# Side-chain swaps in a nanobody against a DUF503 protein

## The starting design and how it sat

The target was a DUF503 domain-containing protein from a Syntrophomonadaceae bacterium.

Target sequence: MLILYGTIEIFMPYSNSLKAKRKIVNSLVDRLRKRVNLSISEVDYHDLWQRSLIGFAIVNSNQKELEKYVTYINDTLFNYFSDIEITAFDYDIISIENN

Starting nanobody, a VHH of 126 residues: QVQLVESGGGLVQAGGSLRLSCAVSGRNSNPYFMGWFRQAPGKEREFVAGINLDGDITYVADSAKGRFTISRDNAKNSVYLQMDSLKPEDTALYYCAAANPVSRRTVARPEAYKYWGQGTQVTVSS

Structure prediction before any mutation:
Amino acid sequence: MLILYGTIEIFMPYSNSLKAKRKIVNSLVDRLRKRVNLSISEVDYHDLWQRSLIGFAIVNSNQKELEKYVTYINDTLFNYFSDIEITAFDYDIISIENN
Amino acid sequence: QVQLVESGGGLVQAGGSLRLSCAVSGRNSNPYFMGWFRQAPGKEREFVAGINLDGDITYVADSAKGRFTISRDNAKNSVYLQMDSLKPEDTALYYCAAANPVSRRTVARPEAYKYWGQGTQVTVSS
């Protein structure tokens, strides 16, 4: 079985409160969940108004499907979240054998 | 694990044309966003043009608008910069760069690009 996992670090220059940040992060997480069967949540910087680290993981048997999901994540961030900056996006695909 | 190799640079007279190519290889031969940057002697590296994976969204710097066209052929794992109406101020070392991902706010920032080619020299004589 294959696992795509990674993190997305974002900067939100127009976020001026934790409430404003959470609205942006929740919108991003919700849009990705609707289109991709993934585990996703904020994993760091919970108390910062303008930063978030978002972790995600996707299980599949097909590497090409996982690569499509990376493309979809990129496309979603680029097209729908023009008021944020992506400061890091790190991911890998690992193979796990059940022995 | 992306490798970028530029080609197509050279010497050309003002008003002439050149087409730069960037061959993309490695683990990800189709990065989401590709850009061209240039660096003239004594100046900072500056954004020239960028293109997304589908090729339907492009950016061209104001200094090159109407003269340069970026295109992409994912079947050939290549990105192109067509440079027309070249001027002496276009003289620079031209770099291909790749980002996966990039945001619309940062497409012109060199820091958004993880992978870089070695560059190809363009020299425009008056």

All structures and binding effects here were predicted by computation, and none was measured in a laboratory. Residues are numbered sequentially along each chain, not by an antibody scheme.

The nanobody sat across a target helix (Asn74, Asp75, Phe78), a strand (Glu85 to Phe89) and nearby loops. Its Tyr32, Phe33, Ile57, Tyr59, Val102, Arg104 and Val107 surrounded the target's Phe78. CDR3 also reached the strand, where Pro101 lay against the target's Ile86 and Phe89, and Arg105 and Arg109 formed salt bridges with its Glu85.

## CDR1 and CDR2 against the helix

The first trial, Y32S, decreased predicted affinity. In CDR1, Tyr32 had rested against the target's Asn74, Asp75 and Phe78 and hydrogen-bonded to Asp75. The variant could not be placed reliably. Serine keeps a hydroxyl but probably lacks the reach and surface to do the same work.

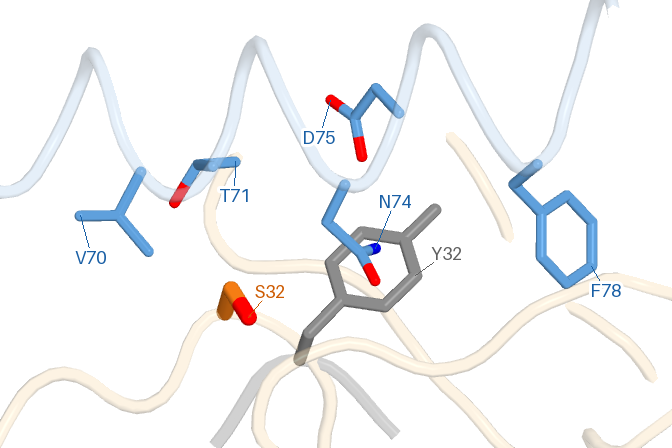
Y32S beside target Thr71, Asn74, Asp75 and Phe78, with the old side chain gray, the new one orange and target residues blue. Only one of the repeated predictions is pictured each time, with dashes for its possible hydrogen bonds; the text follows the consensus of the predictions, so the two can differ.

L53V, in CDR2, was predicted to be neutral and was not kept. Leucine and valine both only grazed the target's Thr71, so there seemed to be little to gain or lose.

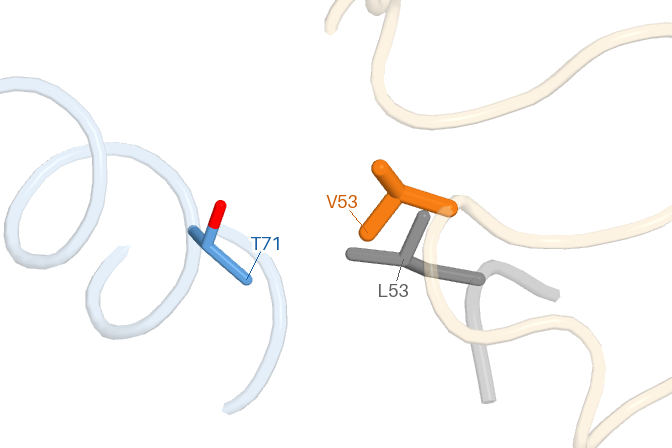
L53V beside target Thr71.

Y59L+V102A increased predicted affinity and became the best design so far. Both smaller side chains, in CDR2 and CDR3 respectively, touched the target's Phe78 only lightly. The binder's Tyr32 and Asn52 gained hydrogen bonds to the target's Asp75, and Leu53 settled against its Thr71, although some packing with its Phe78, Asp83 and Ile86 was lost. Less bulk may have let the helix sit closer, but this trial could not divide the credit between the swaps.

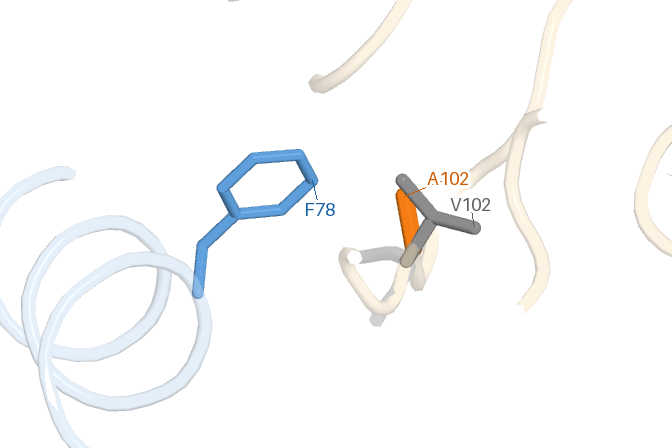
V102A beside target Phe78.

## CDR3 between helix and strand

R104F was predicted to be strongly deleterious. Arg104 had lain along the target's Phe78 and Ser82, and without it no dependable binding arrangement emerged. A rigid ring may be a poor substitute for a flexible chain with a polar tip where the helix gives way to a loop.

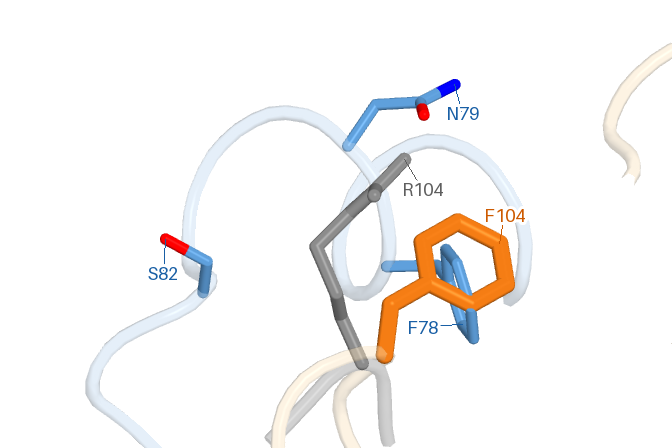
R104F, laid onto the earlier design's pose, beside target Phe78, Asn79 and Ser82.

With A102F+S103I, predicted affinity fell sharply. Ala102 had brushed the target's Phe78 and Ile86, and Ser103 had hydrogen-bonded to the Ile86 backbone. The variant's position was uncertain. Crowding and loss of the serine hydroxyl were both plausible causes, and either swap could have been responsible.

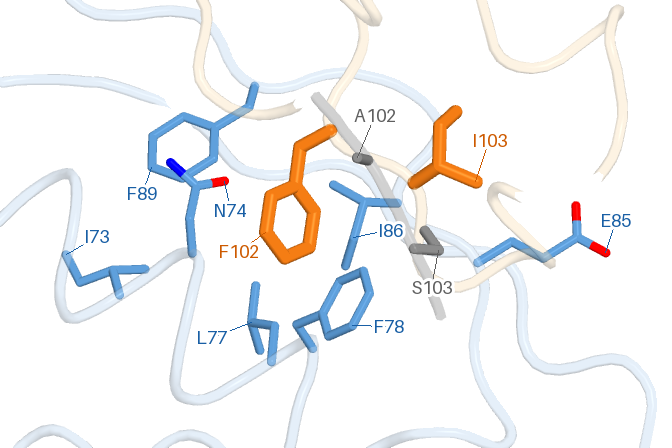
A102F+S103I, laid onto the earlier design's pose, near target Asn74, Leu77, Phe78, Glu85 and Ile86.

## The helix and its neighboring strand

L53V, tried again with Leu59 and Ala102 present, gave an expected stronger binder and was carried forward. Valine rested on the target's Thr71, as leucine now had. The binder's Ala102 gained a backbone hydrogen bond to the target's Asn74, while Pro101 lost contact with its Ala88. The swap had been neutral when this position hardly reached the target, so side-chain shape perhaps mattered only once the contact was close.

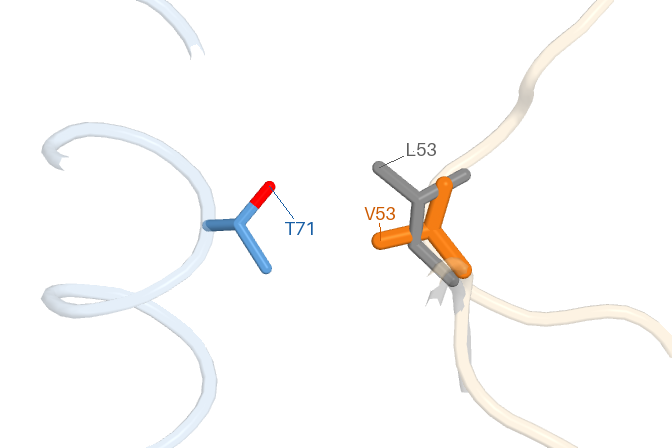
L53V beside target Thr71.

Predicted affinity decreased with S103A. Alanine lost the hydrogen bond to the target's Ile86 backbone and merely skimmed its Leu77 and Phe78. Other contacts shifted, with the binder's Tyr32 losing its bond to the backbone of target Asp75. The serine hydroxyl probably helped fix CDR3 against the strand.

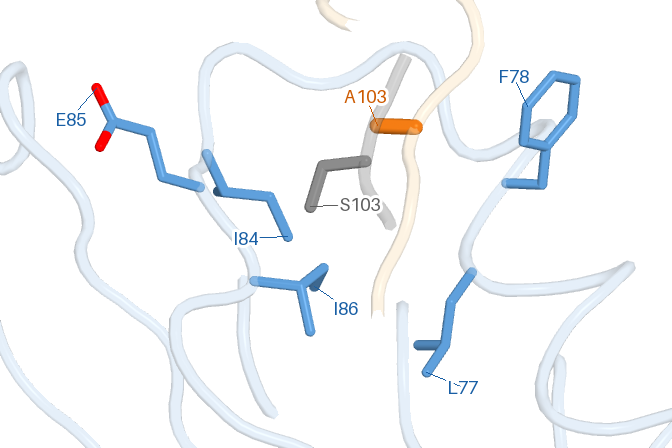
S103A near target Leu77, Phe78, Ile84, Glu85 and Ile86.

F33N was expected to be a much weaker binder. Phe33, in CDR1, had met the target's Phe78 ring against ring, and the variant yielded no trustworthy complex. A small polar amide would likely cover that hydrophobic surface poorly.

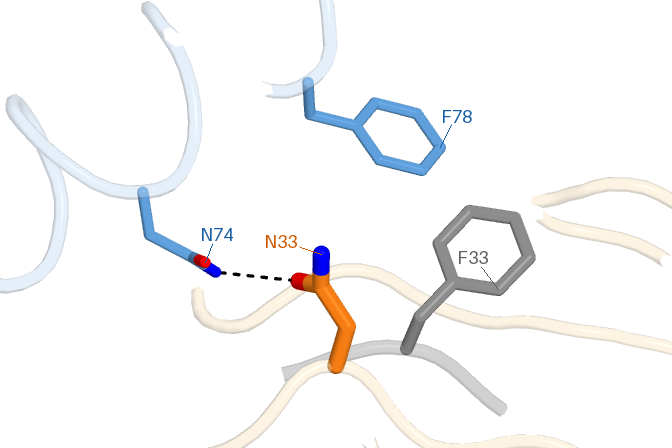
F33N beside target Asn74 and Phe78.

I57E+P101L also caused a large decrease in predicted affinity. Ile57 had contacted the target's Asp75 and Phe78, and Pro101 its Ile86 and Phe89. No reliable placement was found for the variant. Glutamate could have been repelled by Asp75, and leucine could have altered the shape of CDR3, but the two effects could not be separated.

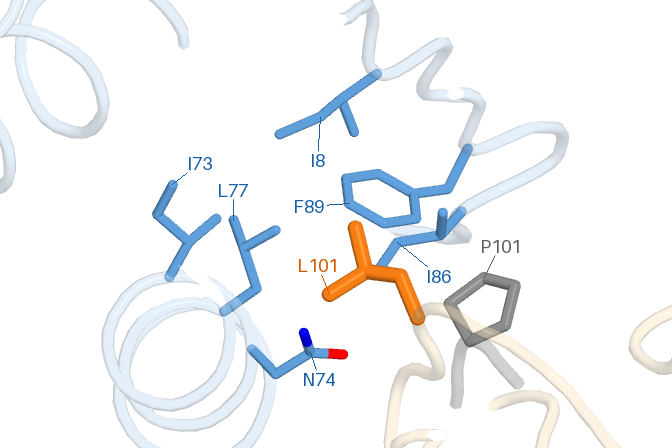
P101L near target Asn74, Leu77, Ile86 and Phe89.

## The target's loops and acidic residues

R105H was predicted to be deleterious. Arg105, in CDR3, had reached the target's Pro13, Tyr14 and Glu85, hydrogen-bonding to Tyr14 and forming a salt bridge with Glu85. Histidine, shorter and mostly uncharged, kept none of this and only brushed the target's Tyr80 and Phe81.

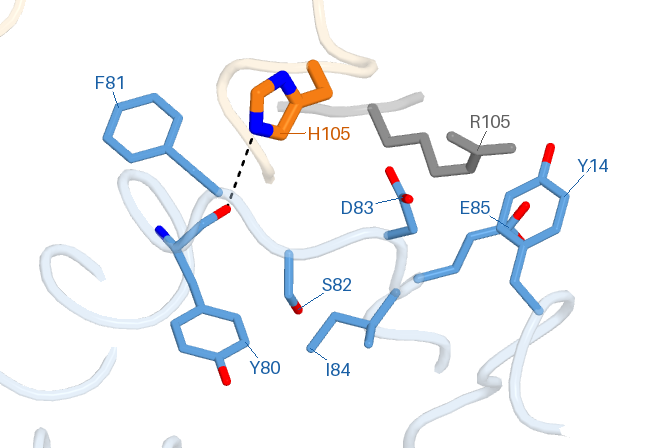
R105H near target Tyr14, Tyr80, Phe81 and Glu85.

D56N left predicted affinity about the same and was not kept. Asp56, in CDR2, had sat near the like charge of the target's Asp75, which asparagine touched only faintly. Removing the charge brought no clear benefit, suggesting that any repulsion was mild.

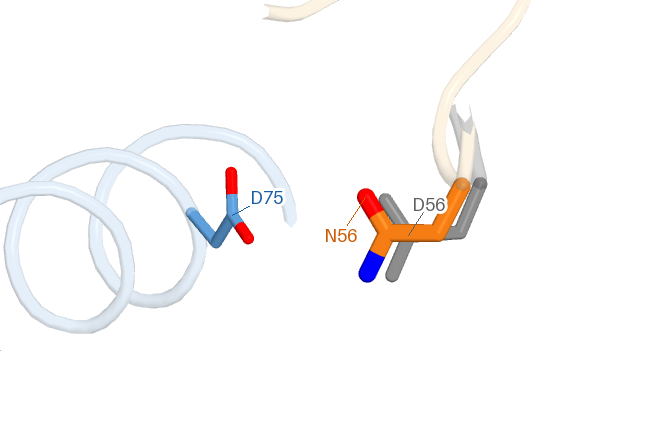
D56N beside target Asp75.

For T106Y, the expected result was a far weaker binder. Tyrosine kept threonine's contact with the target's Glu85 and added Ile84, and the binder's Arg105 gained a salt bridge with target Asp83. However, Arg105 left the target's Pro13, and hydrogen bonds from Ala102 to target Asn74 and from Arg104 to the target's Phe78 backbone disappeared. The large ring may have displaced CDR3, costing more than its new contact was worth.

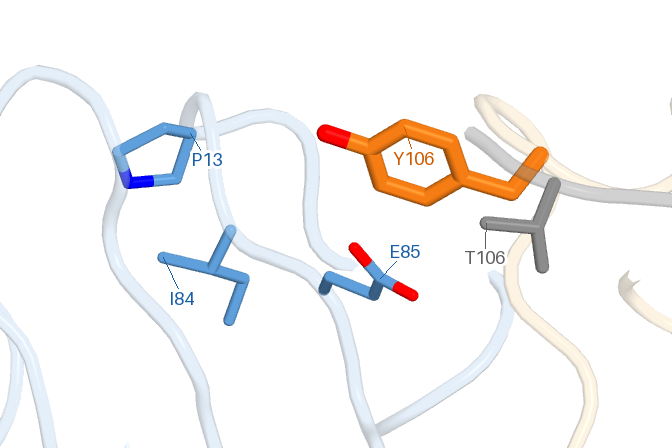
T106Y near target Pro13, Ile84 and Glu85.

## Polar contacts across the site

Y32M+S103L was predicted to be highly deleterious. Tyr32 had hydrogen-bonded to both the side chain and backbone of the target's Asp75, and Ser103 to its Ile86 backbone. The variant could not be positioned with confidence. Both replacements lack a hydroxyl, a plausible cause, though their separate shares were unknown.

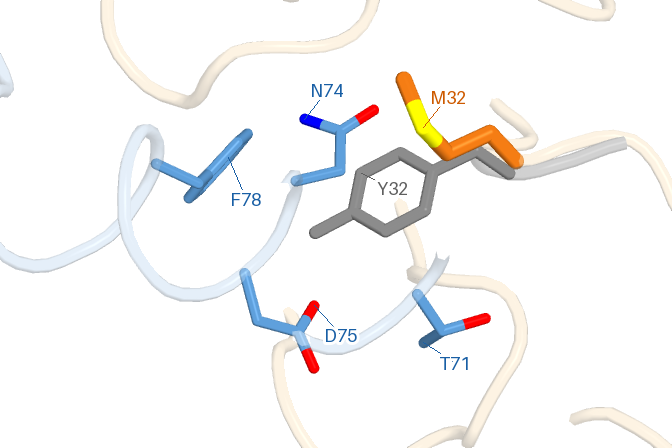
Y32M, laid onto the earlier design's pose, beside target Thr71, Asn74, Asp75 and Phe78.

R105Y lowered predicted affinity. Tyrosine gave up arginine's contacts with the target's Pro13, Tyr14 and Glu85 for a glancing touch on its Ser82. A long aromatic side chain apparently could not replace the charged one.

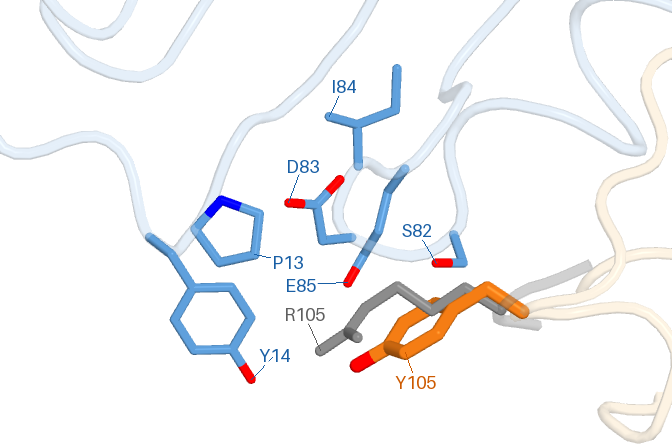
R105Y near target Pro13, Tyr14, Ser82 and Glu85.

R105Q was likewise expected to bind more weakly. Glutamine only skirted the target's Phe78, Tyr80 and Phe81, and the binder's Ala102 and Ser103 lost their hydrogen bonds to the target. Taken with histidine and tyrosine, this suggested that arginine's combination of reach and positive charge mattered.

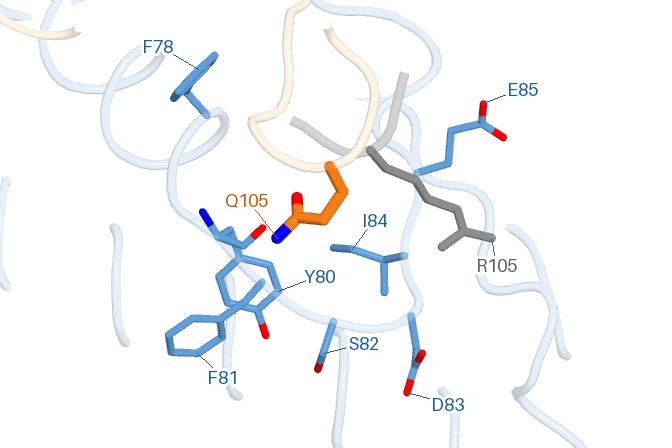
R105Q near target Phe78, Tyr80, Phe81 and Glu85.

## Positions 101 and 102 of CDR3

P101Y produced a large increase in predicted affinity and became the best design so far. Proline had touched the target's Ile86 and Phe89. Tyrosine covered the whole stretch from Ile86 to Phe89 and hydrogen-bonded to the Thr87 backbone, while the binder's Ala102 came into fuller contact with target Phe78. The ring probably filled available space along the strand while its hydroxyl found a polar partner.

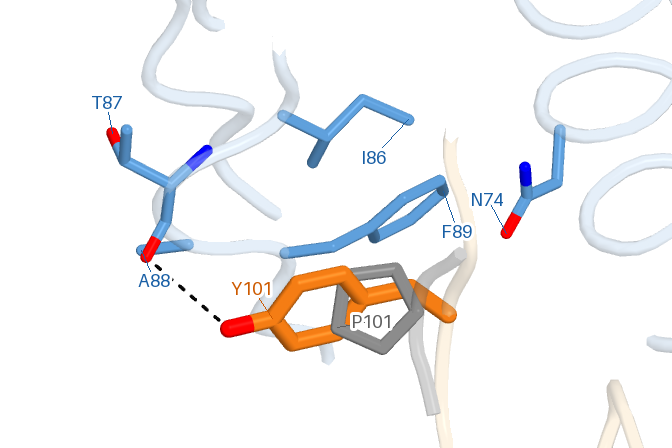
P101Y beside target Asn74, Ile86, Thr87, Ala88 and Phe89.

A102V, which restored the original residue, was predicted to be deleterious. Valine kept alanine's backbone hydrogen bond to the target's Asn74 and its contact with Phe78. The binder's Ser103 and Arg105 gained packing, but its Phe33 lost contact with target Phe78. The extra methyl groups may have nudged those rings apart, and the result supported alanine here in this background.

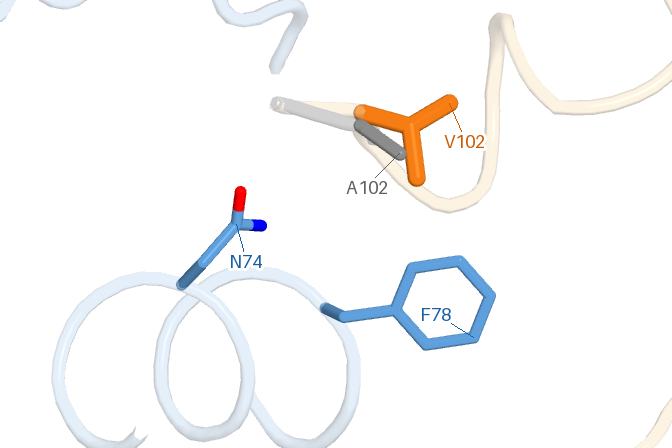
A102V beside target Asn74 and Phe78.

## The resulting complex

The best design overall carried L53V+Y59L+P101Y+V102A. Its interface was modelled with confidence, and it was expected to be a much stronger binder than the starting nanobody.

Final sequence: QVQLVESGGGLVQAGGSLRLSCAVSGRNSNPYFMGWFRQAPGKEREFVAGINVDGDITLVADSAKGRFTISRDNAKNSVYLQMDSLKPEDTALYYCAAANYASRRTVARPEAYKYWGQGTQVTVSS

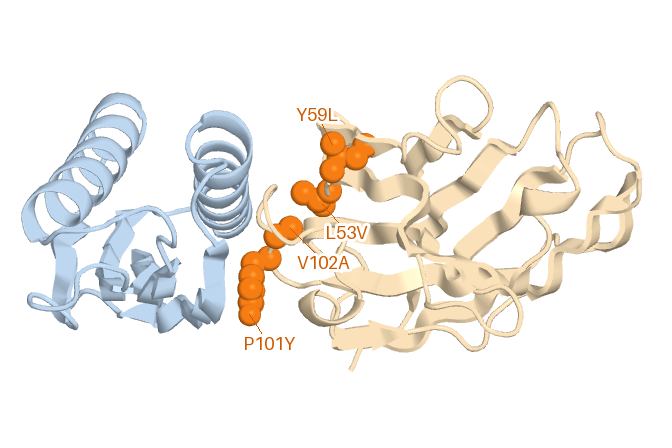
The whole final complex, with the target pale blue, the binder pale orange and side chains that differ from the start as orange spheres.

## What this target wants from a binder

The predictions favor a close hydrophobic surround for the target's Phe78, with an aromatic ring at binder position 33 and a small alanine at 102. Ile57, Leu59 and Val107 completed that surround, though none was tested alone, and Arg104 was preferred to phenylalanine. Along the helix, they favor the binder's Tyr32 bonding to target Asp75, and Val53 where it can reach target Thr71.

At the target's strand, they favor side chains that hydrogen-bond to the backbone: a large tyrosine at binder position 101 for Thr87 and a small serine at 103 for Ile86. Arginine was preferred at 105, which reached the target's Pro13 and Tyr14 in the final model, while the binder's Arg109 supplied the salt bridge to Glu85.

The predictions argue against extra bulk at binder positions 102 and 106, small polar replacements for the rings at 32 and 33, and removal of the hydroxyl at 103. Neutralizing the binder's Asp56 offered no predicted gain.